# Fitting a helical minibinder to a bacterial 2Fe-2S ferredoxin-type protein

The starting design is a 93-residue minibinder that rests four helices against a bacterial 2Fe-2S ferredoxin-type domain-containing protein. All structures and binding effects here are computed, not measured.

Target: MNGQGKQNAYIAMTQMTDGSIIVELARSGLTLTVPPGESILDAVRAAGIAATSNCEQGTCGACEVTVLAGVPDHFDAVLSPKDRAAGKTMMICCSGALSERLVLDL

Starting binder: PPSSAAMEEEISQVREIFRNHYEYIKEQLDEDEDLDPEYRRELINQARRLLERAVLLFRKILERHGASDDDLIDIMARLFEEFPDLEEILRQQ

This is the structural model for those sequences.
Amino acid sequence: MNGQGKQNAYIAMTQMTDGSIIVELARSGLTLTVPPGESILDAVRAAGIAATSNCEQGTCGACEVTVLAGVPDHFDAVLSPKDRAAGKTMMICCSGALSERLVLDL
Amino acid sequence: PPSSAAMEEEISQVREIFRNHYEYIKEQLDEDEDLDPEYRRELINQARRLLERAVLLFRKILERHGASDDDLIDIMARLFEEFPDLEEILRQQ
């Protein structure tokens, strides 16, 4: 049981290879490539753009930004199911993208 | 260790978020055994992406508290113990 659980964890962690997300910051005029294993928030900050955060775990809402284009892949506990479906905002500290590209109001 | 309780609370919050999103996916998969194969594949892909998000957040929590990769493996093993059907979903592609 515990040995199978560790084996499954190891397999899952090594099989999680995904493509990068292209993030366009409309107000800054920058385009970022967010690699696997990095949050959008981290990439935005690495580019020198101010972004608000607090919990960085999807529970407080401080990292909410407006989505101008693309489809978020939500992992927050803040938005209602209706707001998640609408895709007009997202928590950039924890959420990703279903589309290859996002355009954010930053 | 002075940050152990805070770290476990942060990990617990991520597990709760994962649980809520995953249970919705599982309800869709369980609702109809004759699901369109393409839609079934999309739900499995959603579960994989959800797991990738959880791994990212667990790693960030561990880094903030100075924990090791061994701790990540233990966290993930407990996640698979809590959601045993997740293993089967990953095997189905």
């Amino acid at each position: 049981m515990n040995g199978q659980g560790k084996q499954n964890a190891y397999i899952a962690m090594t099989q999680m290879t995904d493509g990068s997300i292209i993030v366009e910051l409309a107000r800054s005029g920058l385009t970022l490539t967010v690699p696997p294993g990095e949050s959008i928030l981290d990439a935005v900050r690495a580019a020198g753009i101010a972004a608000t955060s607090n919990c960085e775990q999807g529970t407080c809402g401080a990292c909410e930004v407006t989505v101008l284009a693309g489809v978020p892949d939500h992992f927050d506990a803040v938005l209602s199911p209706k707001d998640r479906a609408a895709g007009k905002t997202m928590m950039i500290c924890c959420s990703g993208a279903l589309s290859e590209r996002l355009v954010l109001d930053l | 260790p002075p940050s152990s309780a805070a770290m476990e609370e942060e990990i617990s919050q991520v597990r709760e978020i994962f649980r809520n999103h995953y249970e919705y996916i599982k309800e869709q998969l369980d609702e109809d055994e004759d699901l369109d194969p393409e839609y079934r594949r999309e739900l499995i892909n959603q579960a994989r992406r959800l797991l990738e998000r959880a791994v990212l957040l667990f790693r960030k929590i561990l880094e903030r508290h100075g924990a090791s990769d061994d701790d990540l493996i233990d966290i993930m093993a407990r996640l698979f113990e809590e959601f045993p059907d997740l293993e089967e979903i990953l095997r189905q592609q």

Binder helices 1 and 2 surround the target's loop residue F75 with V14, I17, F18, H21, L50, R53, A54 and L57. Helix 2 also sets L56 against target G37 and E38, and forms salt bridges from R49 to target D73 and from K60 to target D42. Helices 3 and 4 lean on the target's N-terminal helix, around N8, A9, A12 and M13.

Each design is compared with the baseline, meaning the best design up to that point. Mutations always refer to the binder.

## 1. A54→D + R64→H

Under A54→D + R64→H, predicted affinity for the target drops sharply, so the starting design remains the baseline. No reliable bound arrangement emerges. Binder A54 lies against target F75, and burying a carboxylate beside that ring is plausibly costly. Binder R64 only grazes target C55, E56 and Q57, though its replacement may contribute.

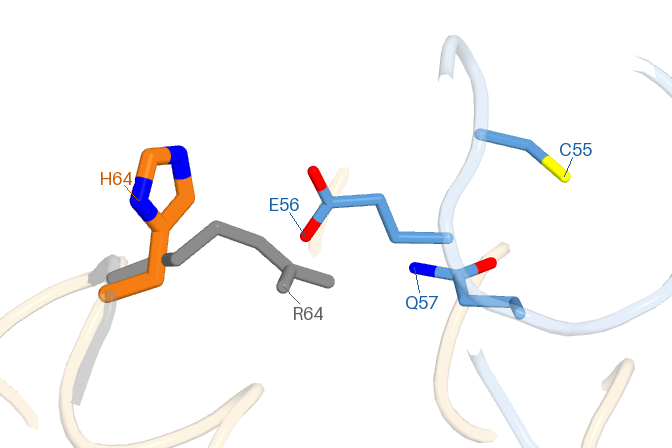
R64→H overlaid on the earlier pose, with the old side chain gray, the new one orange, and target C55, E56 and Q57 blue. Dashes in these pictures mark polar contacts in a single prediction; the discussion ignores those that don't recur across predictions.

## 2. E52→N + A54→L + L56→I + A77→G

The binder is changed by E52→N + A54→L + L56→I + A77→G. What follows for predicted binding is no net effect, and the baseline stays. Binder N52 adds a hydrogen bond to target D18, while I56 loses target E38 and G77 hardly reaches target G5, so gains may offset losses. Binder L54 still meets target F75, suggesting room for a larger nonpolar group.

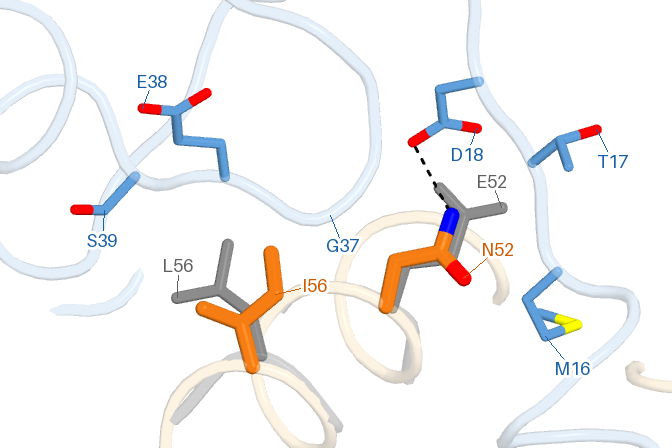
E52→N and L56→I beside target M16, D18, G37 and E38.

## 3. E10→F + R59→E + E87→P

Consider E10→F + R59→E + E87→P, which is predicted to worsen binding greatly and is dropped. The complex cannot be placed with confidence. In the baseline, binder E10 hydrogen-bonds to target Q57, E87 does so to target Q4 and N8, and R59 brushes target M13. Phenylalanine and proline side chains cannot make those bonds, and proline may also distort helix 4.

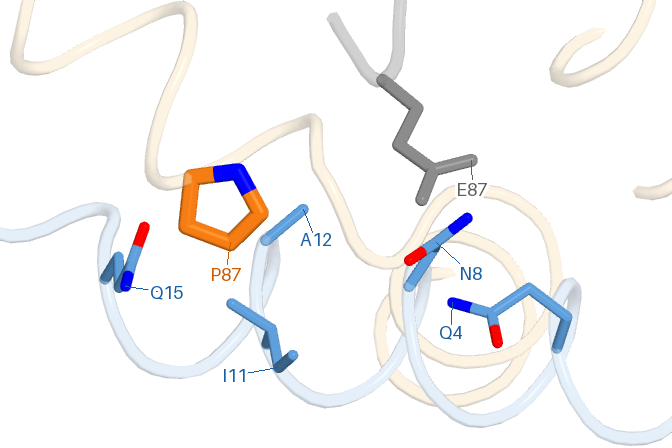
E87→P overlaid on the earlier pose, near target Q4, N8 and A12.

## 4. E10→Q + E87→A

Against the baseline, the E10→Q + E87→A design wins on predicted affinity, and both mutations carry forward. Binder Q10 still touches target Q57 and A87 still touches target N8, although the glutamates' hydrogen bonds disappear. Elsewhere, binder Q13 gains a hydrogen bond to target Q57, I61 settles against that same residue, and E81 reaches target M1. Perhaps the glutamates cost more to strip of water than their bonds repay.

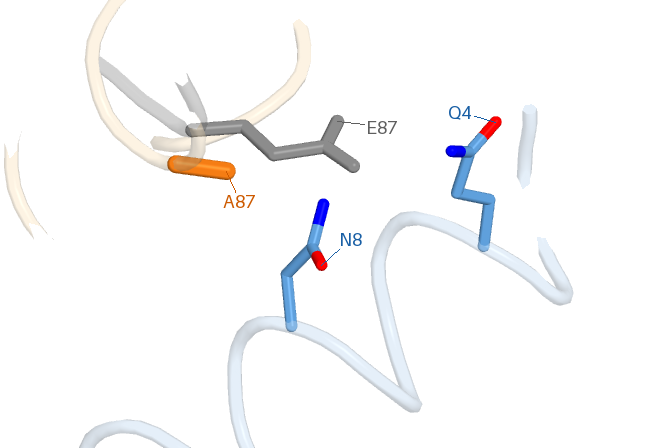
E87→A beside target Q4 and N8.

## 5. R49→L + R53→L + L56→V + R59→F

After R49→L + R53→L + L56→V + R59→F, the binder is expected to bind far more loosely, and the baseline stands. There is no trustworthy pose to inspect. Baseline R53 lies along target F75, S95 and G96, while L56 covers target G37 through S39. Shorter replacements may leave gaps, and removing three arginines makes an acidic binder still more negative near an acidic target surface.

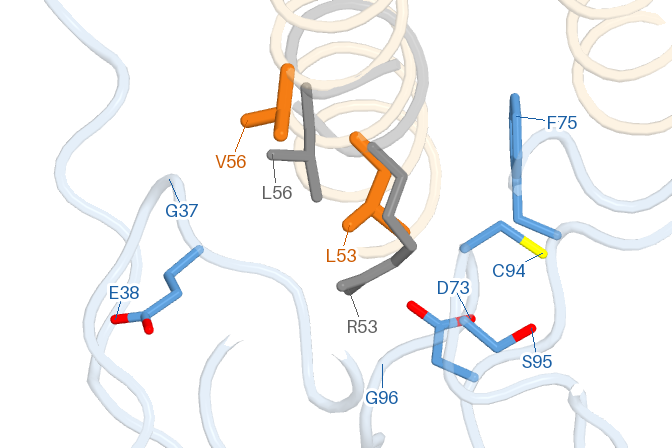
R53→L and L56→V overlaid on the earlier pose, near target G37, E38, F75 and S95.

## 6. R64→Y + A77→F

Under R64→Y + A77→F, computed affinity goes down, and neither is kept. Binder R64 hydrogen-bonds to target Q57 in the baseline, whereas Y64 finds no lasting partner. At binder position 77, phenylalanine keeps target G5 but trades K6 for N2. Binder Q13 also loses its bond to target Q57, and F80 leaves target N8, so the rings may be nudging neighboring contacts apart.

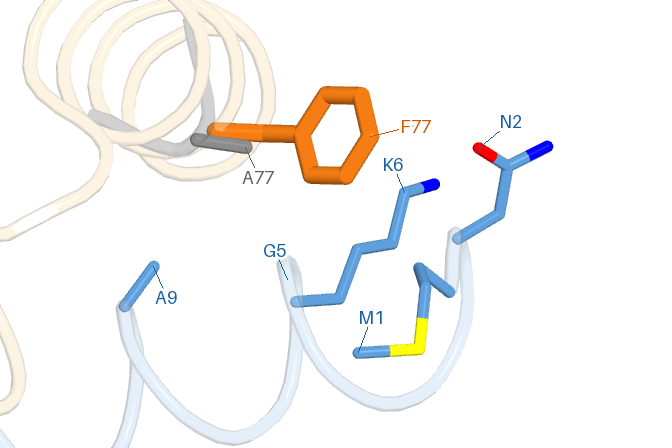
A77→F beside target N2, G5 and K6.

## 7. V14→Y + L56→F

The binder is changed by V14→Y + L56→F. What follows is severe impairment of predicted binding, so the pair is discarded. The modelled placement is uncertain. Baseline V14 borders target F75, and L56 fits against the target's G37 to S39 loop. Either site could be too tight for a rigid aromatic ring.

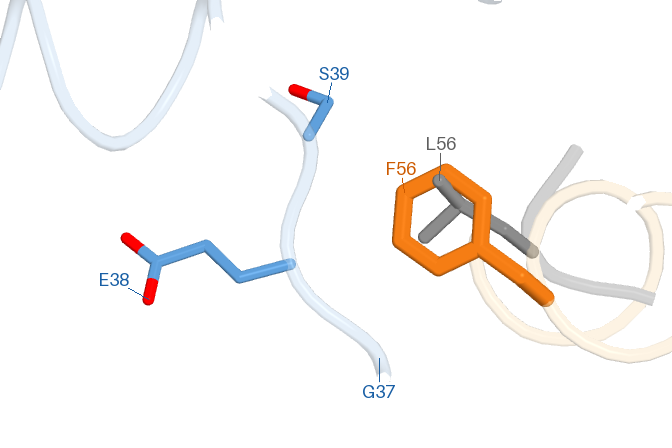
L56→F beside target G37, E38 and S39.

## 8. Q46→A + R53→H

Consider Q46→A + R53→H, which tends to leave predicted binding alone and is not adopted here. Binder position 46 has no stable target contact either way. Binder H53 keeps target F75 and gives up S95 and G96 for packing and a hydrogen bond with target D73. That looks like an even trade.

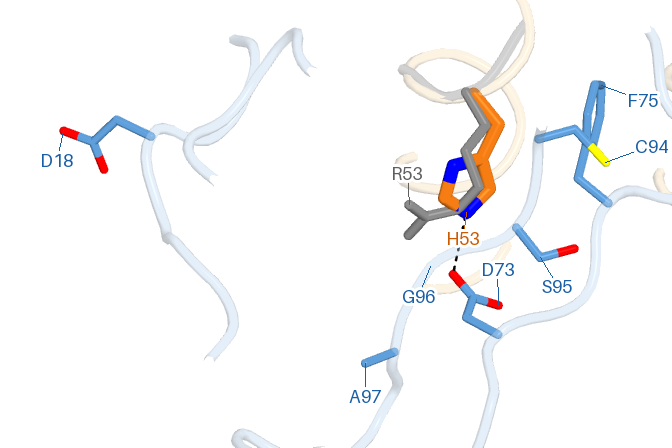
R53→H beside target D73, F75, S95 and G96.

## 9. Q10→E + L56→M

Against the baseline, the Q10→E + L56→M design ties on predicted affinity and does not replace it. Binder position 10 touches target Q57 with or without its charge. The flexible M56 retains target G37 through S39 and extends to C94. Either both changes matter little, or the extra reach balances a cost of restoring glutamate.

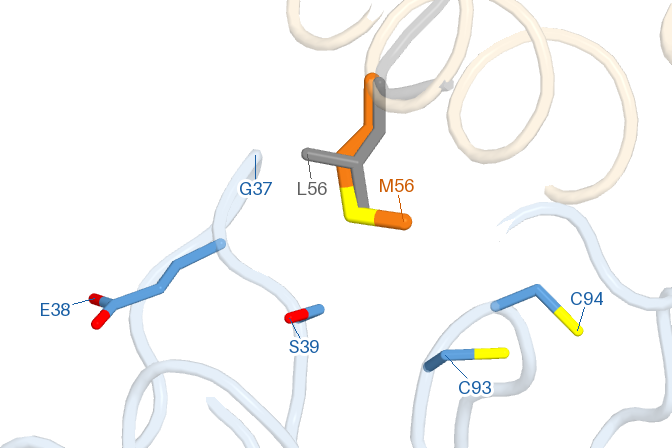
L56→M beside target G37, E38, S39 and C94.

## 10. R49→Y + E52→D + I73→Y

After R49→Y + E52→D + I73→Y, the binder is predicted to bind more loosely, so the baseline holds. Binder Y49 rests on target L98, where arginine only skims target D18 and D73. Binder D52 keeps target M16 and bonds to T17, without glutamate's close approach to the like-charged D18. Binder Y73 swaps target K6 for Y10 and M13. Much of this looks favorable, so the contacts don't explain the decline.

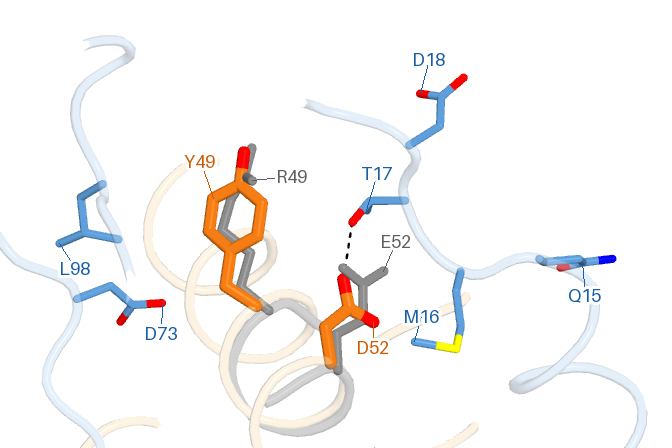
E52→D and R49→Y beside target M16, T17, D73 and L98.

## 11. H21→Y + L56→M + I73→L

Under H21→Y + L56→M + I73→L, predicted affinity goes up, making this the new baseline. Binder Y21 preserves histidine's packing with target H74, F75 and R84 and its bond to the D76 backbone. It adds packing against target D76 and a hydrogen bond to R84, as suits a longer ring with a hydroxyl tip.

Binder M56 again reaches target C94, and L73 touches target Y10 as well as K6. The tie with M56 in design 9 makes tyrosine an appealing explanation, but no design isolates it.

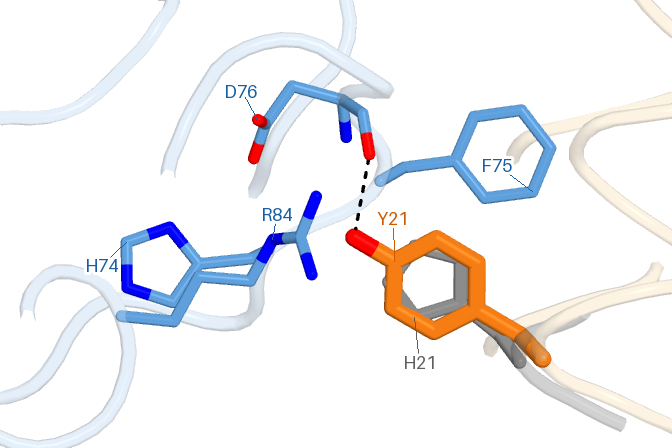
H21→Y beside target H74, F75, D76 and R84.

## 12. I17→F + M56→T + L73→E

The binder is changed by I17→F + M56→T + L73→E. A large loss of predicted binding follows, and none is retained. With no dependable pose, only the old contacts offer clues. Binder I17 fits against target F75 and A77, where phenylalanine may crowd. Threonine probably cannot span target G37 and C94 as methionine does, and glutamate puts charge where binder L73 meets target K6 and Y10.

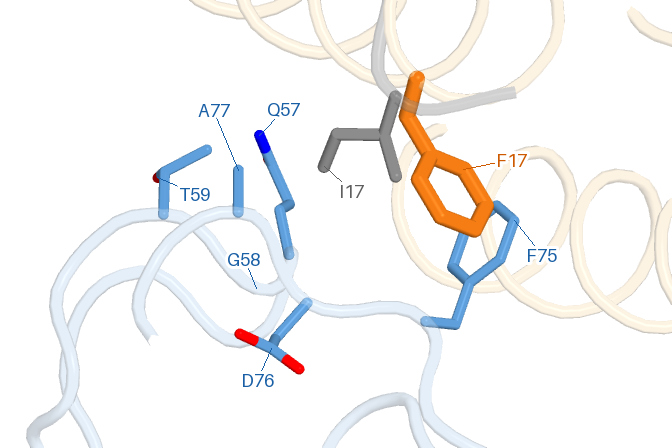
I17→F overlaid on the earlier pose, near target Q57, F75 and A77.

## 13. Q13→Y + K60→H + L90→F

Consider Q13→Y + K60→H + L90→F, which is expected to weaken binding drastically and is set aside. No convincing complex appears. Baseline Q13 hydrogen-bonds to target Q57, K60 pairs with target D42, and L90 has no consistent partner. Histidine is shorter than lysine and mostly neutral, so a broken salt bridge is one reasonable suspect.

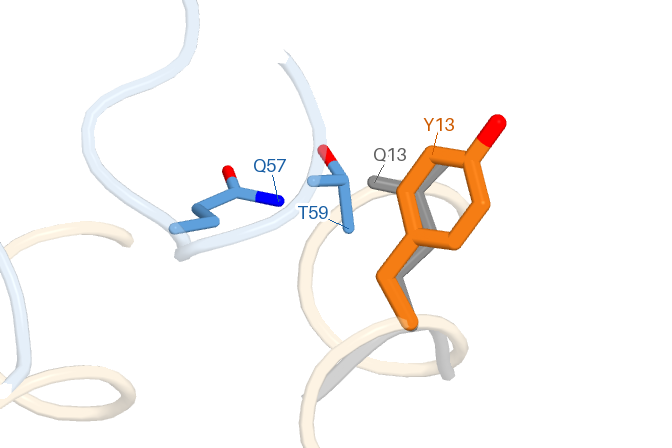
Q13→Y overlaid on the earlier pose, near target Q57 and T59.

## 14. F18→L + M56→G + I61→T

Against the baseline, the F18→L + M56→G + I61→T design loses heavily on computed affinity and goes no further. Binder L18 still meets target F75, but G56 abandons target G37 through S39 and C94. Binder T61 scarcely reaches target Q57, which also loses its bonds from binder Q13 and R64. The smaller side chains probably hollow out the interface, and glycine may loosen helix 2.

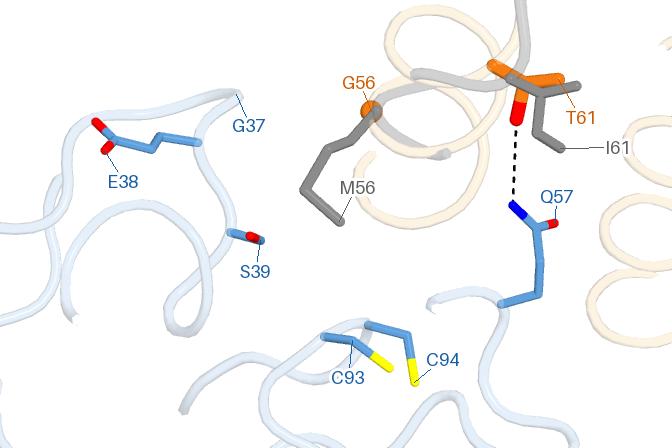
M56→G and I61→T beside target G37, S39, Q57 and C94.

## 15. E52→L + K60→Y

After E52→L + K60→Y, the binder is predicted to hold far more loosely, leaving the baseline in place. Its position on the target is unresolved. Baseline E52 touches target M16 and hydrogen-bonds to the T17 backbone, while K60 pairs with target D42. Leucine's side chain cannot make that bond and tyrosine lacks the charge, so either loss could matter.

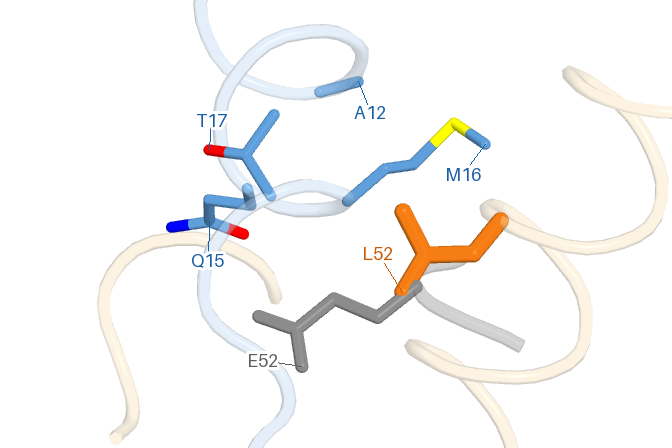
E52→L beside target A12, Q15, M16 and T17.

## 16. Q46→A + R53→H + V55→Q + E81→N

Under Q46→A + R53→H + V55→Q + E81→N, modelled affinity rises, and all four join the baseline. Binder H53 again bonds to target D73 while keeping F75, and Q55 meets target M13 where valine meets M16. Binder A46 and N81 contribute little direct contact. Elsewhere, binder R49 closes on target D73, A54 regains target F75 as V14 leaves it, and R64 forms a salt bridge with target E56.

The first two mutations only tie in design 8, which hints that V55→Q, E81→N or the changed background makes the difference.

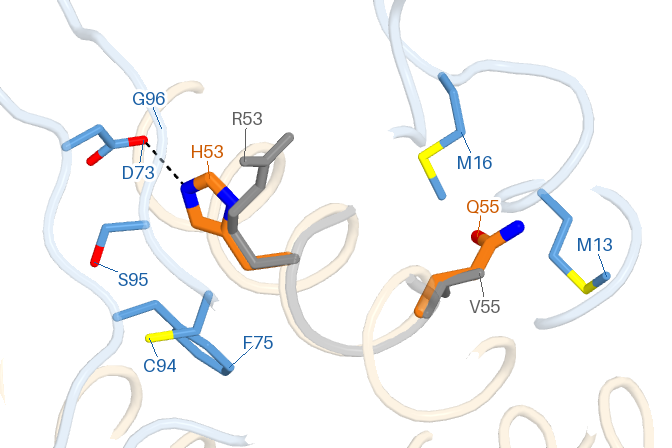
R53→H and V55→Q beside target M13, M16, D73 and F75.

## 17. S3→L + E63→K

The binder is changed by S3→L + E63→K. Predicted binding shows no net change, and neither is kept. Binder position 3 is in a loop and 63 is on helix 2, and neither engages the target steadily before or after. Binder K60 gains a hydrogen bond to target S39 without evident benefit.

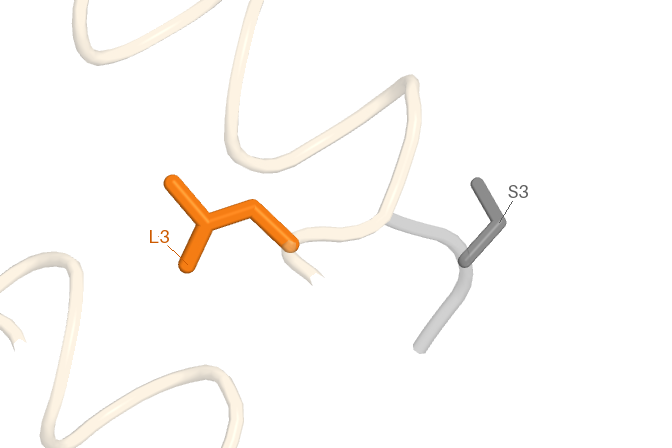
S3→L with the old binder overlaid on the new pose and no target residue near enough to draw.

## 18. Y21→W + Q55→R + A77→V

Consider Y21→W + Q55→R + A77→V, which tends to worsen predicted binding and is dropped. Binder W21 stays against target H74, F75 and R84 but lacks tyrosine's hydrogen bonds. Binder R55 adds a bond to the target M13 backbone and V77 reaches target A9, while binder D74 loses its salt bridge to target K6. The polar losses seem to outweigh the gains.

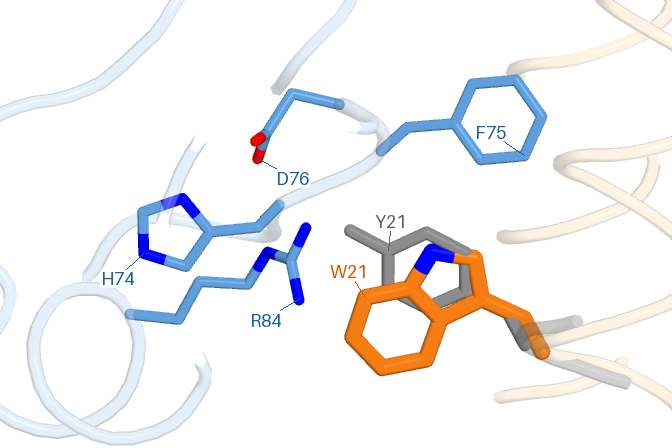
Y21→W beside target H74, F75, D76 and R84.

## What this target wants

Design 16 is the best overall, with predicted binding far better than the start. It carries E10→Q + H21→Y + Q46→A + R53→H + V55→Q + L56→M + I73→L + E81→N + E87→A.

Final binder: PPSSAAMEEQISQVREIFRNYYEYIKEQLDEDEDLDPEYRRELINAARRLLEHAQMLFRKILERHGASDDDLLDIMARLFNEFPDLAEILRQQ

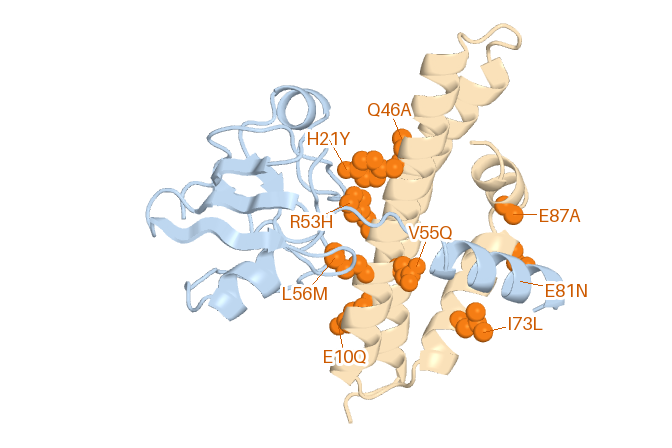
The final complex, with the target pale blue, the binder pale orange, and side chains that differ from the start as orange spheres.

The predictions favor a snug nonpolar pocket around target F75, built from binder I17, F18, L50, A54 and L57. At its rim they favor rings that also hydrogen-bond: Y21 to target R84 and the D76 backbone, and H53 to target D73, although arginine also serves at 53. Binder position 56 suits methionine, leucine or isoleucine against the target loop at G37.

Around this core, the favored design pairs binder R49, K60 and R64 with target D73, D42 and E56, and binder D74 with target K6. Neutral binder Q10 and Q13 face target Q57, while binder Q55, L72, L73, M76, A77, F80 and A87 cover the target's N-terminal helix.

Because the mutations come in groups, individual warnings are inferences. The predictions disfavor designs with charge at binder position 54, proline at 87, aromatic bulk at 14, 17, 56 or 77, tryptophan at 21, a short side chain at 56, or a ring in place of K60.